Designing a Minibinder for a DUF1877 Family Protein

The target is a protein of the DUF1877 family from Pseudomonadota, and the sequence here may be a single domain of it. The binder is a 65-residue minibinder with three helices.

Target sequence: MAVLTDILVAPAADAPAIISEWPNSKKWPALQTTGLDWLVLADLAEALGQSALAQSIENLDPSSSADETQGPWVYVLPTELRDHIASIASSDLSTVAEAWSDKGEANARGLTAKDAERLLLEIQPLAVAARDSGKPMLLWVSL

Starting binder: SLSQAELRARSQRKIKELVETDPEFAYKFNSIISMLKEAAEKGKKGKKTMSILRKKLMRLVWPVD

This is the structural model for those sequences.
Amino acid sequence: MAVLTDILVAPAADAPAIISEWPNSKKWPALQTTGLDWLVLADLAEALGQSALAQSIENLDPSSSADETQGPWVYVLPTELRDHIASIASSDLSTVAEAWSDKGEANARGLTAKDAERLLLEIQPLAVAARDSGKPMLLWVSL
Amino acid sequence: SLSQAELRARSQRKIKELVETDPEFAYKFNSIISMLKEAAEKGKKGKKTMSILRKKLMRLVWPVD
Repeated sequence: MAVLTDILVAPAADAPAIISEWPNSKKWPALQTTGLDWLVLADLAEALGQSALAQSIENLDPSSSADETQGPWVYVLPTELRDHIASIASSDLSTVAEAWSDKGEANARGLTAKDAERLLLEIQPLAVAARDSGKPMLLWVSL
Repeated sequence: SLSQAELRARSQRKIKELVETDPEFAYKFNSIISMLKEAAEKGKKGKKTMSILRKKLMRLVWPVD
């Protein structure tokens, strides 16, 4: 739980500003949490049945960083992930959460189905807002 | 009560504490950081290595409670 992982709604071009200003600036809608890095998000894509997307997320490189070796780093999440999260039917949330909690990285980190569902309920409104505004979601990671 | 910023800062201090007090964690952490620095110096040639090392770094630090 030591790694800060925040999801922001922002244009990809804002990544350098996010490096400079976040979390002191509050101008981006965000979910602030821990342990929700790009590896765990790749498992979510897998739980949504999107293996090719999951592989691309697992292999993401940062678009900006304060320090390439120690971060913070900002990653641009594929808009395909945004769209799949935004489209989860309410009746499917618990099934997706259970599948997510069983994936290799998420399971190894002790993500329970209950906590996964709680996270989905927090992430989905952000994904909807991002989709509706034509913006990606960006992942900020700090040690 | 502590602000969210203060709670998050306490979480970040845990990694620094382990680097100072746990020789095995410190060796693994500092080795990954050193290799990241070397890979970064290689520019494009080091990019794949950087990606692998960031994954290893996340897997090392995630279990810290």

The site has roughly three parts. Binder helix 1 lies against the target's N-terminal residues and its C-terminal Ser142 and Leu143. Helix 2 meets the target's loop at Thr69 and Gln70. Helix 3 crosses the target's Trp38, Leu39 and Trp73, which are flanked by the acidic Glu58, Asp61 and Glu105.

All structures and binding effects here are computed, not measured. Each design makes swaps in the baseline, the best binder so far, and is compared with it.

The first design swaps glutamine 4 to valine and serine 11 to tryptophan, and its predicted binding is impaired. Val4 rests on the target's Pro23, where glutamine only grazed the target's Gln32. Trp11 spreads over the target's Ala2, Val3 and Leu143, but gives up serine's hydrogen bond to the Met1 backbone, and the binder's Ile15 loses its hold on Leu143. The large ring may be crowding a neighbor. The starting binder remains the baseline.

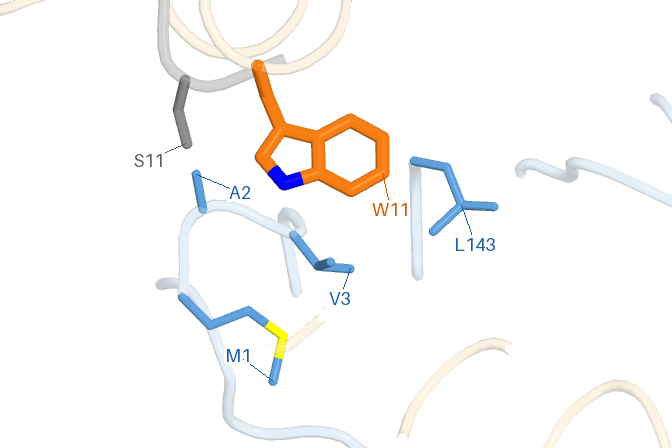
Serine 11 to tryptophan beside the target's Met1, Ala2, Val3 and Leu143, with the old side chain gray, the new one orange and target residues blue. Each close-up shows one of several predicted models, with close polar atoms joined by dashes; the text counts only contacts that most of the models share.

Next come arginine 8 to glutamine and serine 51 to asparagine, a design predicted to match the baseline. Gln8 still lies on the target's Leu4, trading a salt bridge with Asp6 for a hydrogen bond to Ser142. Asn51 reaches farther than serine and hydrogen bonds to the target's Asp61 and the backbone of Asn59 and Leu60. Gains and losses may cancel, and neither swap is kept.

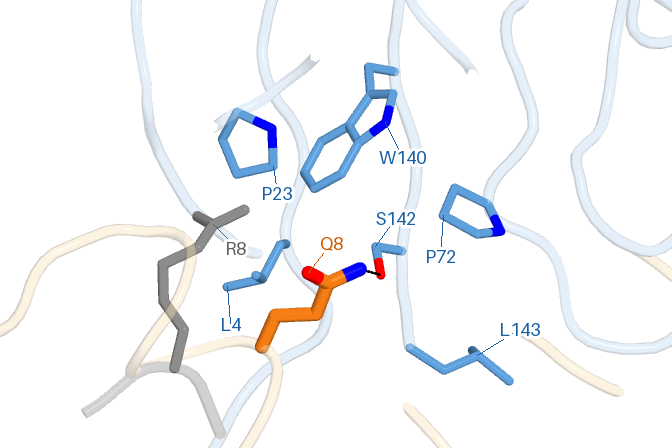
Arginine 8 to glutamine, with the old binder laid onto the new pose, near the target's Leu4, Trp140 and Ser142.

With lysine 37 to glutamate and lysine 42 to alanine, we'd expect binding on par with the baseline's. Residue 37 leans on the target's Thr69 with either charge, suggesting that the carbon stem of the side chain makes the contact. Residue 42 has no lasting contact in either form. The baseline stands.

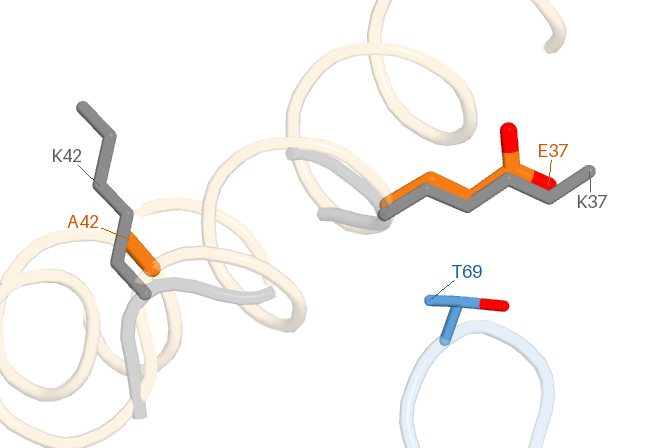
Lysine 37 to glutamate and lysine 42 to alanine, shown with the target's Thr69.

The thing to know about arginine 8 to histidine, isoleucine 33 to phenylalanine, lysine 37 to arginine and arginine 59 to histidine is that together they greatly weaken the predicted interaction. The variant cannot be placed reliably on the target, so its contacts are unknown. In the baseline, Arg8 and Arg59 form salt bridges with the target's Asp6 and Glu105, while Ile33 and Lys37 touch its Gln70 and Thr69. Histidine, shorter and mostly neutral, would probably replace those bridges poorly, but no single swap can be blamed. The set is discarded.

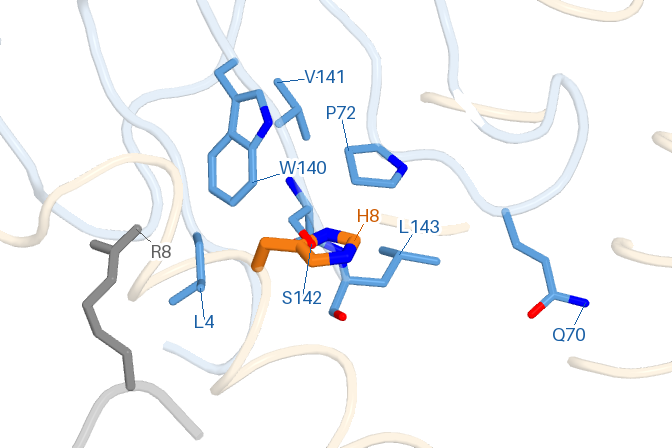
Arginine 8 to histidine, with the variant laid onto the earlier design's pose, near the target's Leu4, Pro72, Trp140 and Ser142.

Swapping glutamine 4 to arginine and methionine 58 to isoleucine gives improved predicted binding. Where glutamine hardly reached the target, Arg4 lies along its Leu4, Pro23 and Gln32, hydrogen bonds to the Thr33 backbone and forms a salt bridge with Asp6. The binder's Arg8 gives up that bridge and turns to the target's Pro72 and Ser142. Ile58 keeps methionine's contacts with the target's Val3 and Trp38, exchanging Val141 for Asp37. Arginine's reach and charge plausibly help, though the credit belongs to the pair. This becomes the baseline.

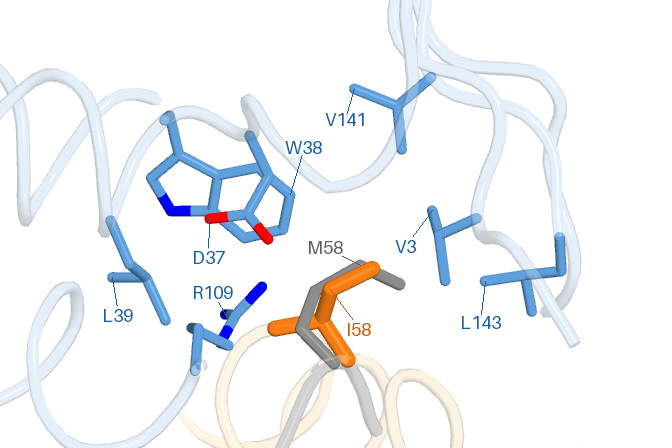
Methionine 58 to isoleucine among the target's Val3, Asp37, Trp38, Leu39 and Val141.

A design with arginine 4 to glutamine, arginine 8 to phenylalanine, lysine 14 to tyrosine and valine 64 to alanine is predicted to fall far below the baseline. Gln4 stays near the target's Pro23 and Gln32 but loses the bonds to Asp6 and Thr33. Phe8 covers a broad patch including the target's Leu4 and Trp140, yet cannot hydrogen bond to Ser142. Tyr14 settles on the target's Met1, while Ala64 loses valine's backbone bond to it. Added ring contacts apparently do not repay the lost polar ones, and none of this is kept.

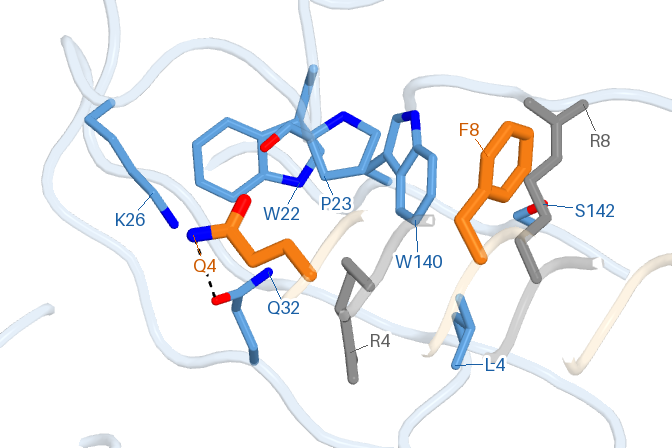
Arginine 4 to glutamine and arginine 8 to phenylalanine near the target's Leu4, Pro23, Gln32, Trp140 and Ser142.

For leucine 7 to tyrosine, lysine 55 to leucine, isoleucine 58 to valine and valine 61 to threonine, we'd expect much weaker binding than the baseline's. Tyr7 adds the target's Ala2 to its contact with Leu4. Leu55 touches the target's Trp38 and Leu39 but loses lysine's salt bridge with Glu58 and hydrogen bond to Asn59. The smaller Val58 no longer reaches the target's Asp37, and Thr61 loosens from Met1. The binder's Arg54 also loses its bridge to the target's Asp61, so poorer charge pairing along helix 3 is a likely cause. The baseline holds.

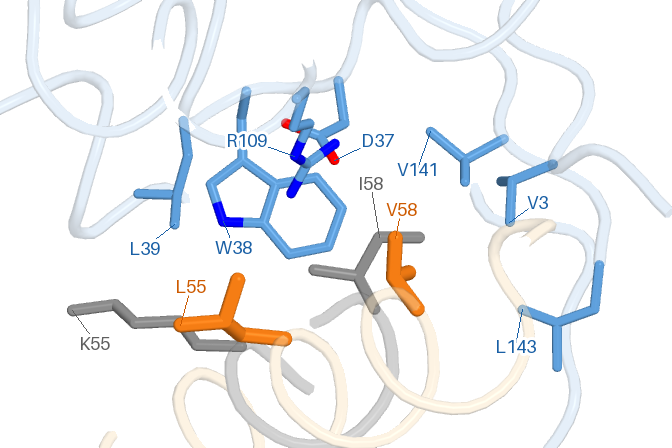
Isoleucine 58 to valine and lysine 55 to leucine near the target's Val3, Asp37, Trp38 and Leu39.

Taken together, isoleucine 33 to methionine, leucine 36 to isoleucine, arginine 59 to leucine and valine 61 to tyrosine sharply weaken the predicted interaction. Residues 33 and 36 keep their target partners, Gln70 and Thr69. Leu59 still touches the target's Leu39 but has no charge to offer Glu105, and the bulky Tyr61 moves from the target's Met1 to Leu143. The missing bridge and the extra bulk are both suspects. These swaps are dropped.

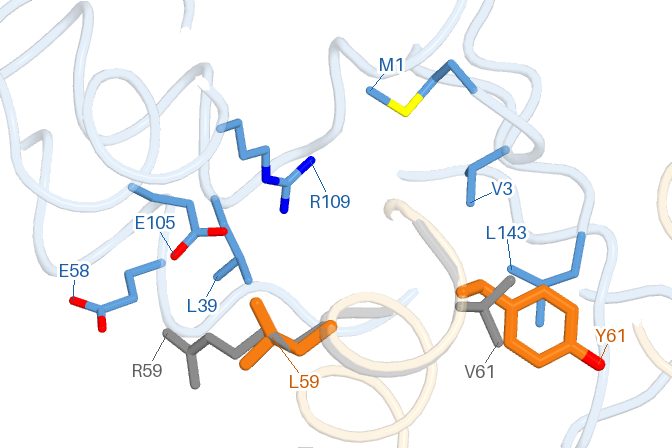
Valine 61 to tyrosine and arginine 59 to leucine near the target's Met1, Leu39, Glu105 and Leu143.

With arginine 4 to glutamine and isoleucine 33 to leucine, predicted binding is impaired. Leu33 meets the target's Gln70 as isoleucine did, although the binder's Lys37 slips off Thr69. Gln4 retains only the target's Gln32, losing the Asp6 bridge, the Thr33 bond and the contacts with Leu4 and Pro23. This points toward arginine's value at position 4 without isolating it. The baseline is unchanged.

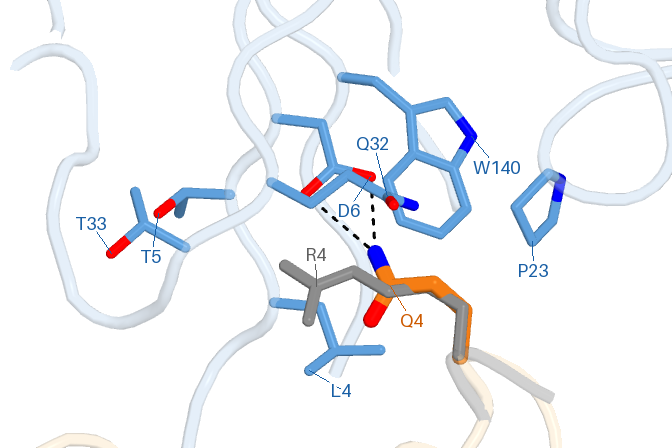
Arginine 4 to glutamine near the target's Leu4, Asp6, Pro23, Gln32 and Thr33.

The design carrying alanine 5 to lysine, arginine 8 to glutamine, tryptophan 62 to serine and aspartate 65 to asparagine is predicted to outperform the baseline. Lys5 reaches the target's Asn24, where alanine only brushed Pro23. Gln8 keeps the hydrogen bond to the target's Ser142 and moves from Pro72 onto Leu4 and Trp140. Ser62 touches the target's Arg109 as tryptophan did, while Asn65 loses a bond to the Met1 backbone. The binder's Ser11 and Gln12 gain hydrogen bonds to the target's Leu143 backbone. Helix 1 may be better seated, though the swaps cannot be separated. All are carried into the new baseline.

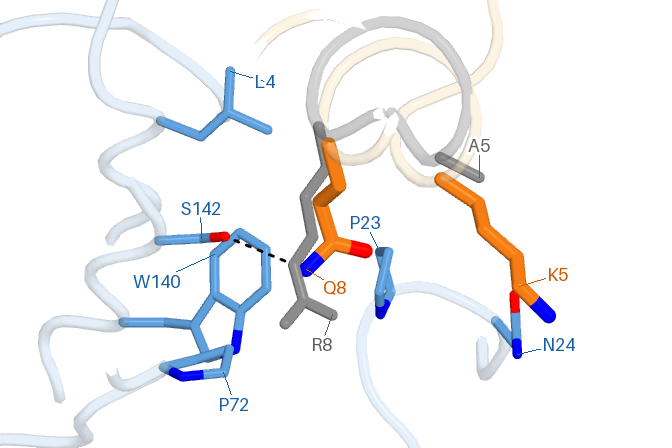
Arginine 8 to glutamine and alanine 5 to lysine near the target's Leu4, Asn24, Trp140 and Ser142.

For lysine 14 to arginine and valine 61 to threonine, we'd expect binding level with the baseline's. Arg14 rests on the target's Met1 as lysine did. Thr61 draws back from the target's Met1 and Val3, while the binder's Pro63 picks up Met1 and Ala2. Threonine is nearly valine's shape and seems tolerable here, which suggests it was not the main trouble when paired with Leu55. Neither swap is adopted.

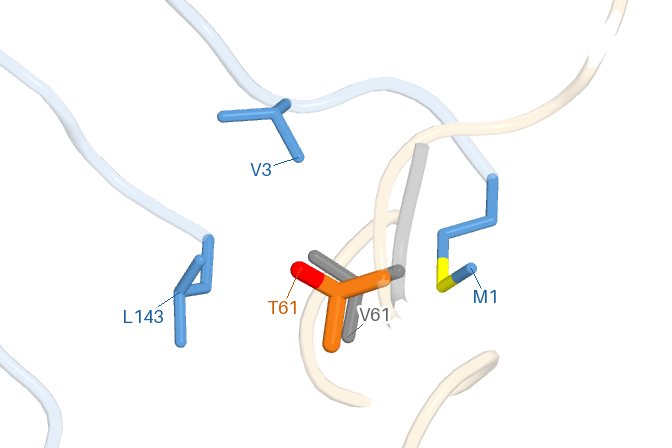
Valine 61 to threonine beside the target's Met1, Val3 and Leu143.

Pairing lysine 14 to arginine with threonine 49 to glutamate leaves the predicted interaction essentially alone. Either long side chain at 14 lies against the target's Met1, and residue 49 makes no consistent contact before or after. The baseline stays.

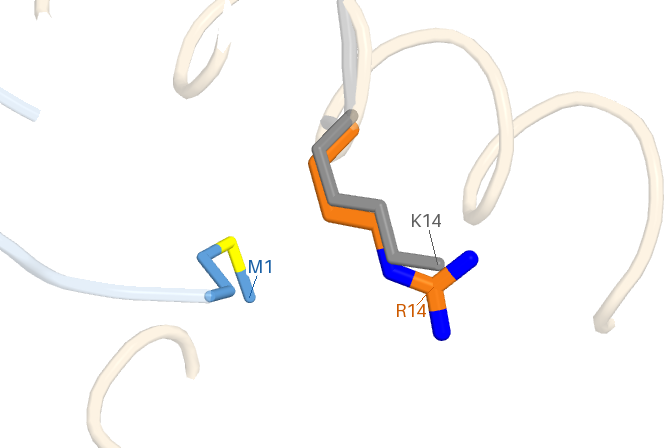
Lysine 14 to arginine beside the target's Met1.

Predicted binding is unchanged by glutamate 41 to alanine and serine 51 to asparagine. Residue 41 has no steady partner on the target. Ser51 by now hydrogen bonds to the target's Asp61, and Asn51 keeps that bond while adding the Asn59 and Leu60 backbone. Such bonds may simply replace ones made to water. The swaps are not retained.

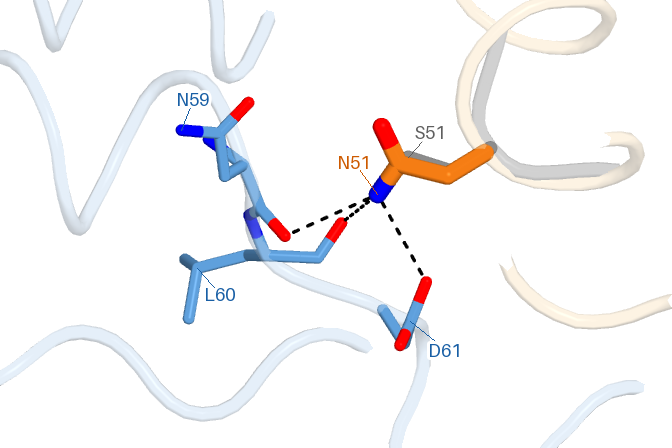
Serine 51 to asparagine beside the target's Asn59, Leu60 and Asp61.

A design with lysine 37 to glutamate and alanine 40 to valine is predicted to tie with the baseline. Glu37 eases away from the target's Thr69, while the larger Val40 closes on its Glu68. One modest contact seems to replace another, and we keep the baseline.

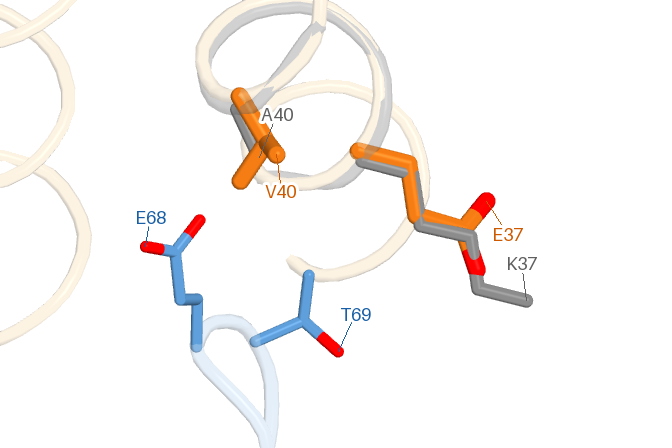
Alanine 40 to valine and lysine 37 to glutamate beside the target's Glu68 and Thr69.

With lysine 14 to glutamate and arginine 54 to aspartate, we'd expect weaker binding than the baseline's. Glu14 still touches the target's Met1. Arg54 lay across the target's Trp38, Pro62 and Trp73 and formed a salt bridge with Asp61, whereas the short Asp54 keeps only Trp38 and brings negative charge to an acidic patch. Position 54 is the likelier cause, and the pair is rejected.

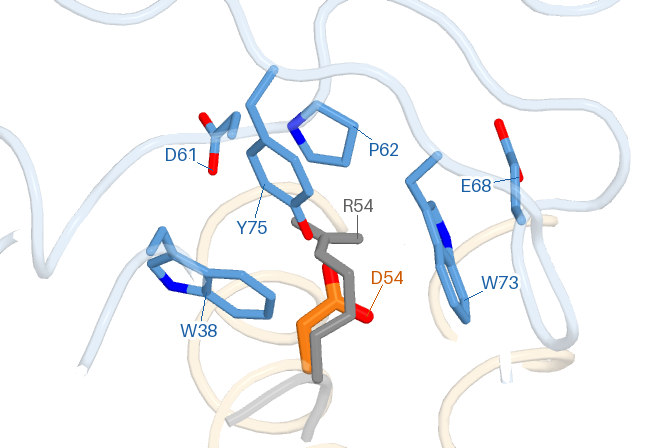
Arginine 54 to aspartate among the target's Trp38, Asp61, Pro62 and Trp73.

The effect of glutamate 38 to alanine and serine 51 to asparagine is to leave the predicted interaction much as it was. Binder residue 38 makes no lasting contact either way. Asn51 again adds bonds to the target's Asn59 and Leu60 backbone, again without evident benefit, so the baseline is retained.

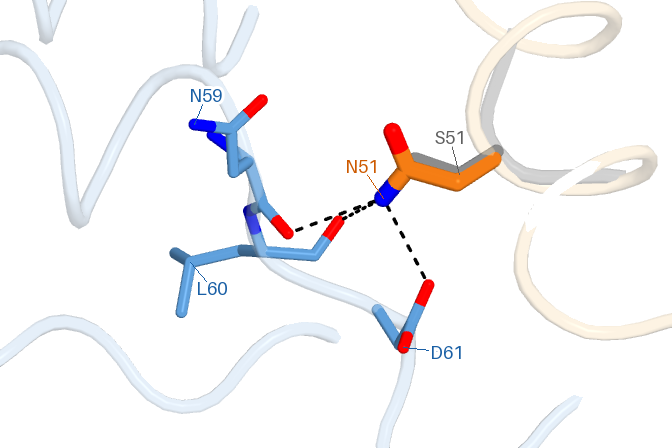
Serine 51 to asparagine with the target's Asn59, Leu60 and Asp61.

The best design overall differs from the start by Arg4, Lys5, Gln8, Ile58, Ser62 and Asn65. It is predicted to bind better than the starting binder, with a confidently modelled interface.

Final binder: SLSRKELQARSQRKIKELVETDPEFAYKFNSIISMLKEAAEKGKKGKKTMSILRKKLIRLVSPVN

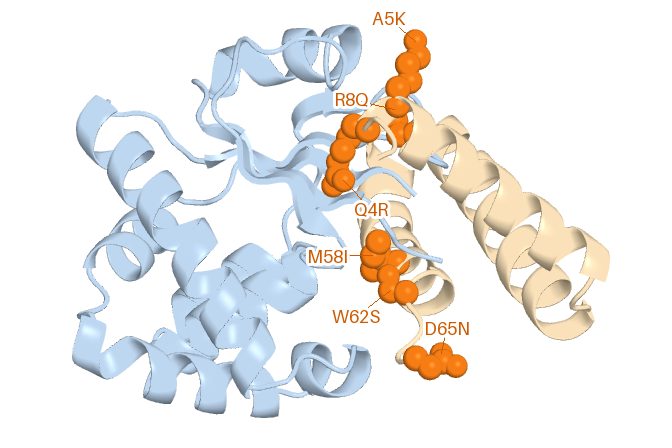
The whole final complex, with the target pale blue, the binder pale orange and side chains that differ from the start as orange spheres.

What does this target want? Since the swaps always come in groups, the advice for each position is an inference. On binder helix 1, the predictions favor arginine at 4 to reach the target's Asp6, glutamine at 8 to bond with Ser142, and polar Ser11 and Gln12 against the Leu143 backbone. On helix 3, they favor long, positive side chains at 54, 55 and 59, whose stems cover the hydrophobic patch around the target's Trp38 and Leu39 while their tips pair with Asp61, Glu58 and Glu105. Beside them belong isoleucine at 58 and a compact residue at 61, near the target's Val3.

Binder positions 37, 38, 40, 41, 42, 49 and 51 tolerate the swaps tried, as does 14 with arginine, and 62 does not need tryptophan. The predictions argue against rings at 8, 11 or 61, against replacing Arg4 with glutamine, and against neutralizing or reversing the positive charges at 54, 55 and 59.